# Nanobody variants against a BlaI/MecI/CopY family regulator

The target was a BlaI/MecI/CopY family transcriptional regulator from Peptostreptococcus.

Target sequence: MRGLLTKLSDREEDVMSILWNTDKSLTATEIFHCNEEISKNTIQVVLRNLLKKEYIKVSDVVYSGTTLSRSYTYLITAEEYAADQLQALKNSTFSFSHTAFYEYMKKYGNQDILDGIKKNA

Starting nanobody, numbered sequentially along the chain: QLQLVESGGGLVQPGGSLRLSCEASGSTSSISTYAWYRQAPGKQRELVAWILNNGMKYYADSVKGRFTISRDNAKNTVYLQMNSLRPEDTAIYYCAASTRDDLVRSEHWGKGTPVTVSS

All structures and changes in binding described here were computed predictions, not experimental observations.

## 1. T33A and S98I

The nanobody edits T33A and S98I gave a large predicted loss of affinity. In the parent sequence, T33 in CDR1 hydrogen-bonded to the backbone of target T22, and S98 in CDR3 rested against target D23. Alanine removed the bonding hydroxyl, while isoleucine brought a branched, nonpolar group to a position beside an acid. The variant could not be placed reliably on the target, and either edit may have been responsible.

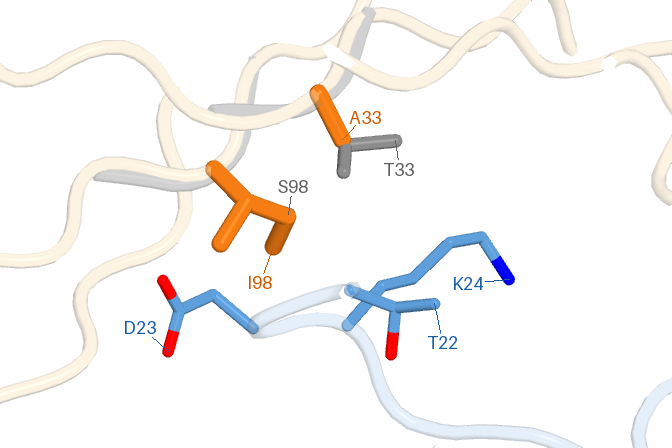
T33A and S98I overlaid on the parent pose near target T22, D23 and K24, with old side chains gray, new ones orange and target residues blue. Throughout, dashed lines are the polar contacts of just the one model drawn; the text follows the consensus of the predictions, so the two can differ.

## 2. R100D and L103Y

Together, R100D and L103Y in CDR3 were expected to reduce affinity sharply. R100 had formed a salt bridge with target E79 and touched target D23 and T77, whereas L103 only grazed target T77 and E80. No dependable complex emerged, but an aspartate between two target acids would plausibly turn attraction into repulsion.

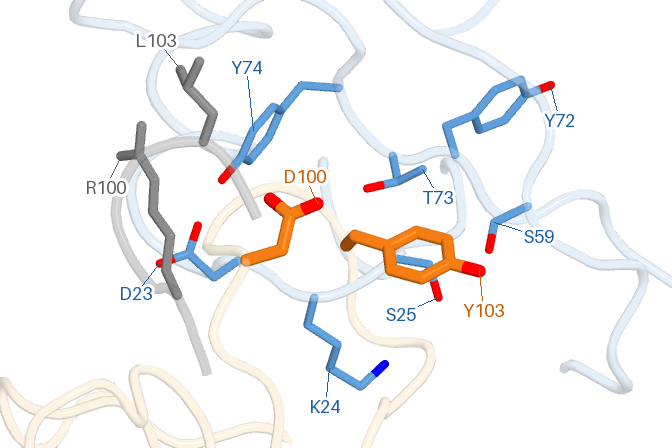
R100D and L103Y on the parent pose, with target D23, K24, T73 and Y74.

## 3. K57Y and R105M

A large predicted loss followed K57Y in CDR2 and R105M in CDR3. K57 had bonded to target H33 through its own backbone, which tyrosine could in principle also do. R105 had lain against target D23 and Y74 and hydrogen-bonded to target T73. Methionine lacked its charge and side-chain donors, a possible cause, although the variant's binding geometry remained uncertain.

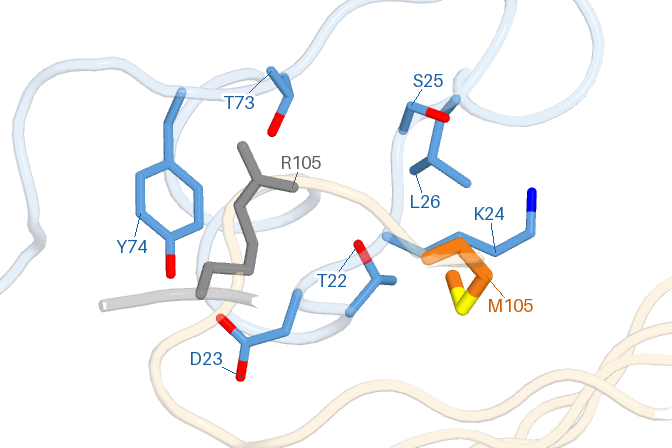
R105M on the parent pose, near target D23, T73 and Y74.

## 4. S32N

On its own, S32N in CDR1 was expected to reduce affinity greatly. The small serine had fitted against target D23 and hydrogen-bonded to it. Asparagine offered hydrogen bonds too, but its longer reach may have fitted poorly among these neighbors. There was no trustworthy pose against which to check that idea.

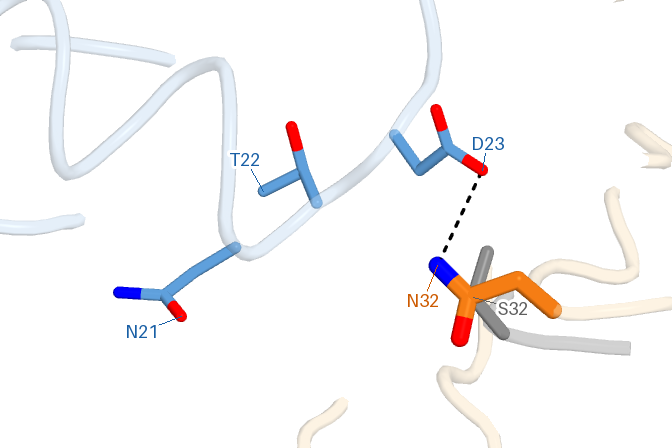
S32N beside target N21, T22 and D23.

## 5. R105P

R105P produced a large predicted loss. Proline could not reproduce the arginine's reach toward target D23, T73 and Y74, and its ring would also constrain the CDR3 backbone. With the complex unresolved, lost contacts and an altered loop shape were both plausible explanations.

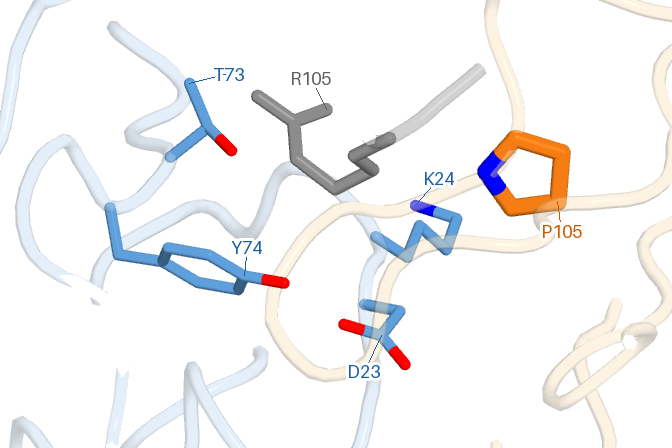
R105P on the parent pose, with target D23, K24, T73 and Y74.

## 6. L52H and M56R

The CDR2 pair L52H and M56R was expected to reduce affinity substantially. L52 had leaned on target T22, and M56 on target C34. Both edits replaced nonpolar packing surfaces with polar groups, and arginine added a charge that may have been costly to bury. No reliable arrangement was found for the variant.

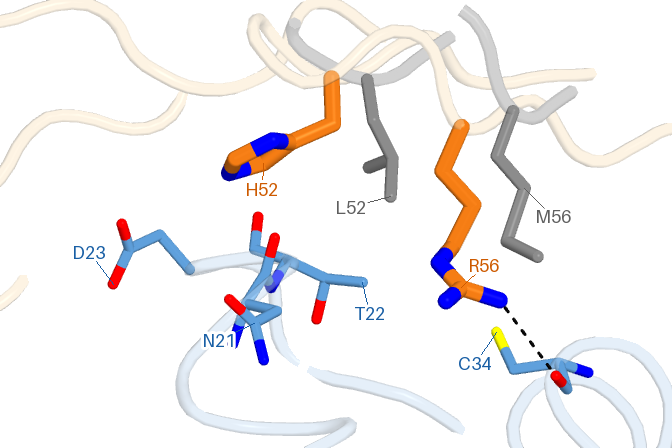
L52H and M56R with target N21, T22, D23 and C34.

## 7. S32G and R100N

Combining S32G with R100N led to a large predicted loss, so the starting nanobody remained the parent sequence. Glycine removed the hydroxyl beside target D23, and asparagine could not preserve the salt bridge to target E79. The variant's placement was uncertain, but it had probably given up polar interactions in both CDR1 and CDR3.

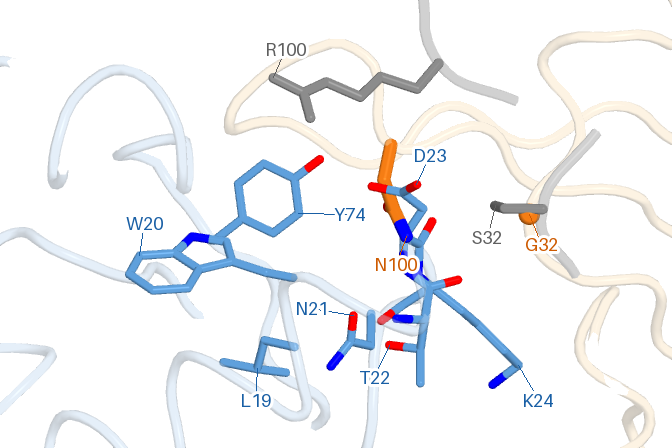
S32G and R100N on the parent pose, near target N21, T22, D23 and Y74.

## 8. S32N and S98Y

S32N with S98Y gave a predicted gain, and both edits entered the parent sequence. N32 retained a hydrogen bond to target D23. Where S98 had touched only target D23, Y98 spanned target D23 and K24, its ring presumably offering a broad surface for the lysine's hydrocarbon stem.

S32N alone had been strongly unfavorable in variant 4, so adding tyrosine made the difference in this background. Whether asparagine was preferable to serine once tyrosine was present went untested.

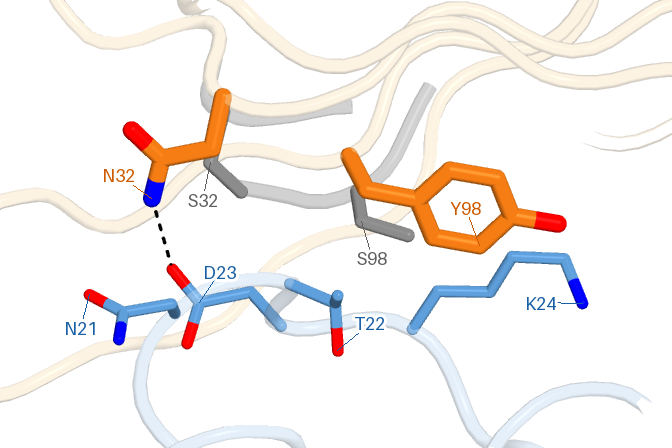
S32N and S98Y with target N21, T22, D23 and K24.

## 9. Y98R and R105K

Against the new parent sequence, Y98R and R105K brought a large predicted loss. The first edit traded the ring against target D23 and K24 for a positive charge that the lysine might repel. The second kept the charge of R105 but removed its guanidinium group, potentially disrupting hydrogen bonds to target T73 and the backbone of target Y74. No credible pose was obtained, and the two effects could not be separated.

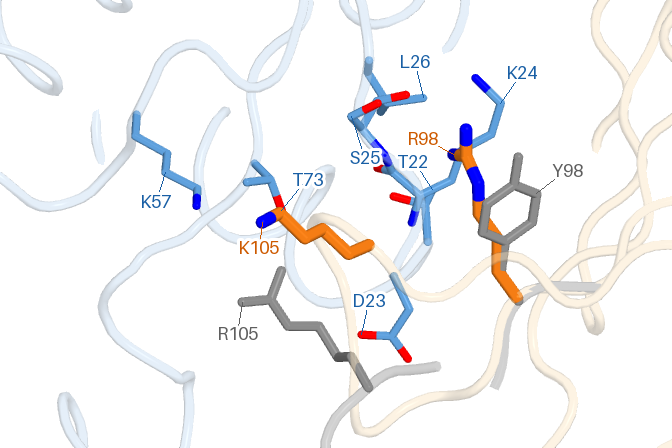
Y98R and R105K on the parent pose, near target D23, K24 and T73.

## 10. L52N and Y98W

L52N and Y98W were expected to enhance affinity, and both were carried forward. Leucine had simply rested on target T22, whereas N52 hydrogen-bonded to that residue and to the backbone of target N21. W98 covered target D23 and K24 with a larger ring system.

Nearby, binder N32 gained a bond to the backbone of target N21, and binder T33 and W50 settled against target T22, although binder K57 lost its backbone bond to target H33. The pair appeared to improve the fit around this target loop, but neither edit could be credited alone.

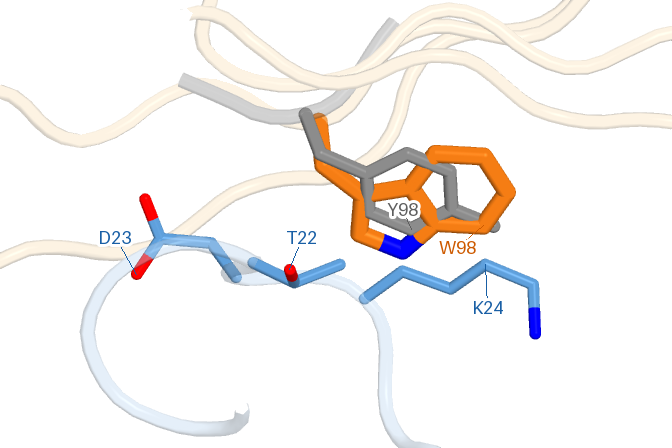
Y98W beside target T22, D23 and K24.

## 11. R100S

The single edit R100S caused a large predicted loss. Arginine had contacted target D23 and paired with target E79, and a short, neutral serine could not replace that salt bridge. Although its pose was unresolved, this variant isolated position 100 and suggested that length, positive charge or both mattered there.

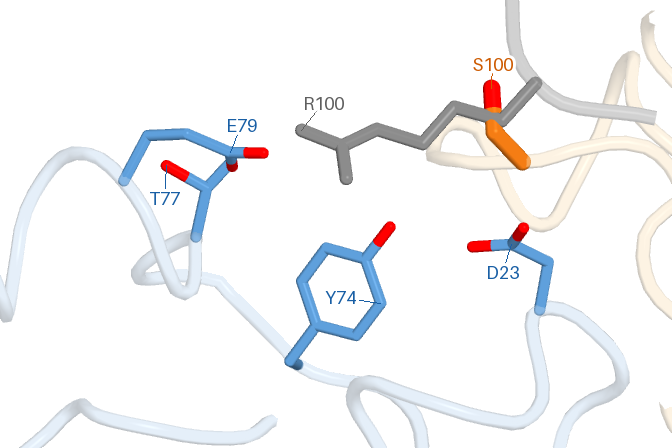
R100S on the parent pose, with target D23, Y74, T77 and E79.

## 12. D102G

A predicted gain came from D102G in CDR3, which joined the parent sequence. Neither aspartate nor glycine made a persistent contact with the target. Elsewhere, binder T33 shifted its packing from target T22 to K24, and binder N54 lost contact with target N21. These small changes did not explain the result. Glycine may have eased the loop's conformation, or removing a negative charge may have helped near an acidic surface.

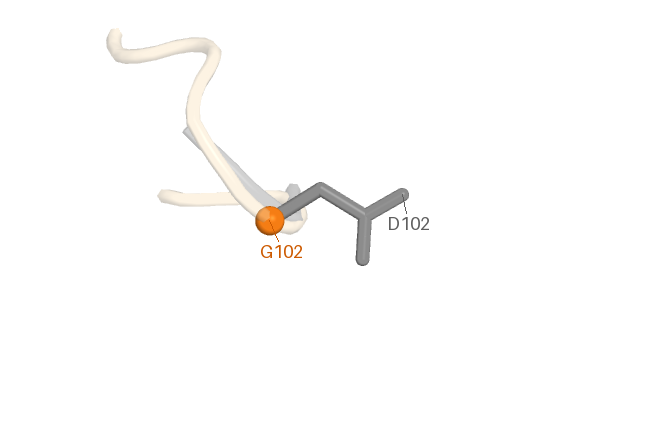
D102G, with no target residue close enough to be drawn.

## 13. R100T

R100T was expected to reduce affinity markedly. Threonine formed a hydrogen bond to target D23, but the salt bridge to target E79 disappeared. CDR1 was also disturbed: binder N32 lost its bond to target D23 and its contact with target T22, and binder T33 lost its bond to the target T22 backbone. New contacts from binder N52 and N54 to target T22 and N21, respectively, apparently did not compensate.

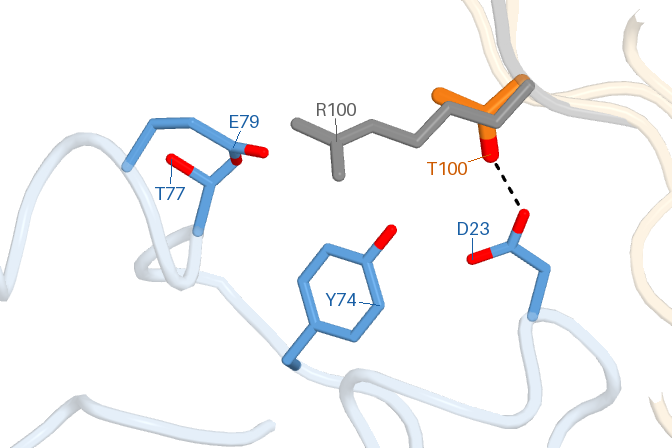
R100T among target D23, Y74, T77 and E79.

## 14. M56D and Y58R

For M56D and Y58R in CDR2, the result was a large predicted loss. Methionine had touched target C34, but aspartate found no lasting partner and may have been repelled by target E30. R58 contacted target H33 and C34 and bonded to the backbone of that histidine, while giving up the tyrosine's contact with target E30. Binder L47 also lost contact with target K24. The added hydrogen bonding seemed a poor exchange for the original packing along this helix.

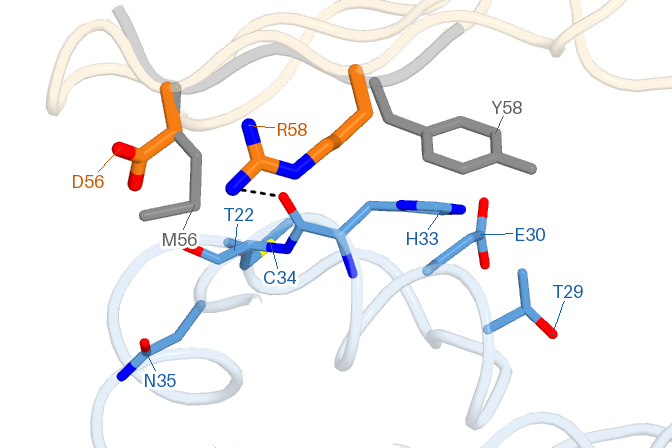
M56D and Y58R near target E30, H33 and C34.

## 15. N52D and R100L

N52D paired with R100L was expected to reduce affinity severely. N52 had bonded to the backbone of target N21, probably through an amide donor that aspartate lacked. Leucine at position 100 offered bulk but no charge to pair with target E79. The variant had no convincing placement, and given the other edits at R100, the result said little about N52D itself.

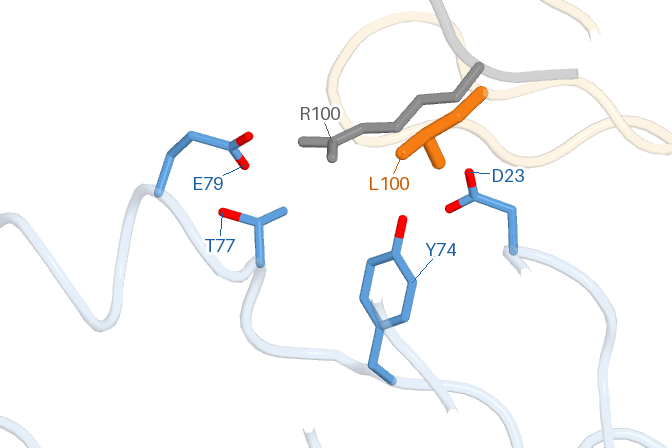
R100L on the parent pose, with target D23, Y74, T77 and E79.

## 16. T33Y and W98R

T33Y and W98R resulted in a large predicted loss. The compact T33 had bonded to the backbone of target T22 and touched target K24, in a space that tyrosine may have overfilled. As in variant 9, arginine removed the aromatic surface against target D23 and K24. Both readings remained tentative because the complex could not be modelled with confidence.

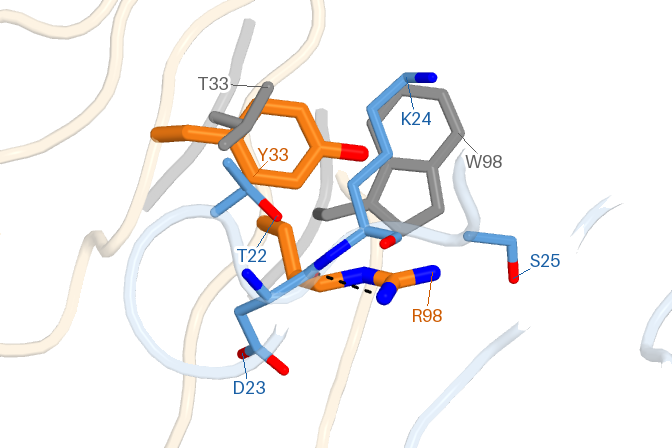
T33Y and W98R with target T22, D23, K24 and S25.

## 17. Y58L and R105V

Y58L with R105V was expected to reduce affinity, though less drastically, and the parent sequence was retained. L58 preserved contact with target E30 and H33. V105 sat against target D23 and Y74 but lacked the arginine's bonds to target T73 and the Y74 backbone. Binder R100 and L103 gained contact with target T77, while at target K24 binder Y37 gained packing and binder L47 lost it. Retained and added packing may have softened the cost of the missing hydrogen bonds.

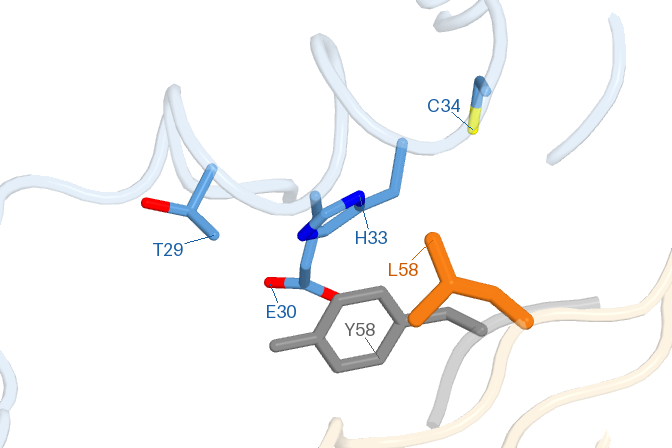
Y58L beside target T29, E30, H33 and C34.

## What the target wants from a binder

The best design was variant 12, which differed from the start by S32N, L52N, S98W and D102G. It showed a large predicted gain over the starting nanobody and had a confidently modelled interface.

Final sequence: QLQLVESGGGLVQPGGSLRLSCEASGSTSSINTYAWYRQAPGKQRELVAWINNNGMKYYADSVKGRFTISRDNAKNTVYLQMNSLRPEDTAIYYCAAWTRDGLVRSEHWGKGTPVTVSS

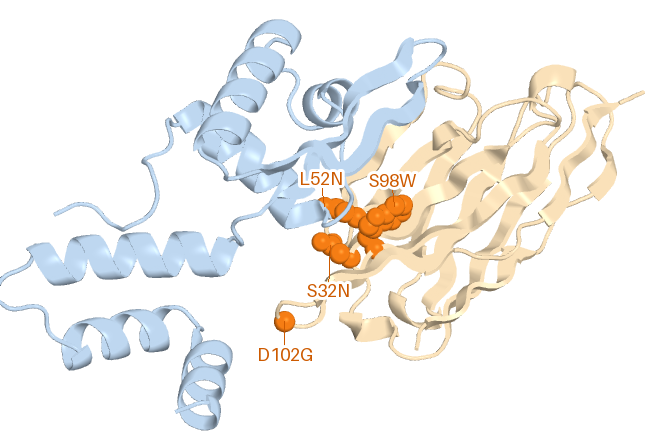
The whole final complex, with the target pale blue, the binder pale orange and side chains that differ from the start as orange spheres.

The predictions favored a close fit around the target segment from N21 to K24. Compact polar side chains at binder positions 32, 33 and 52 supplied hydrogen bonds, many to the target backbone, while an aromatic ring at 98 covered target D23 and K24. Binder N32 was favored only in company with such a ring.

Elsewhere in CDR3, the predictions favored arginine at 100 to pair with target E79, arginine at 105 to bond with target T73 and Y74, and glycine over aspartate at 102. The target helix bearing E30, H33 and C34 was met by nonpolar or aromatic binder residues L47, W50, M56 and Y58. Binder Y37 and Q44 also contacted target K24 and Y63, respectively, but like L47 and W50 they were never varied.

The clearest thing to avoid was replacing binder R100 or R105, since every variant that did so carried a predicted loss. New charges at binder positions 52, 56, 58 and 98, and alanine or tyrosine at 33, also appeared only in disfavored variants, although that evidence came entirely from paired edits.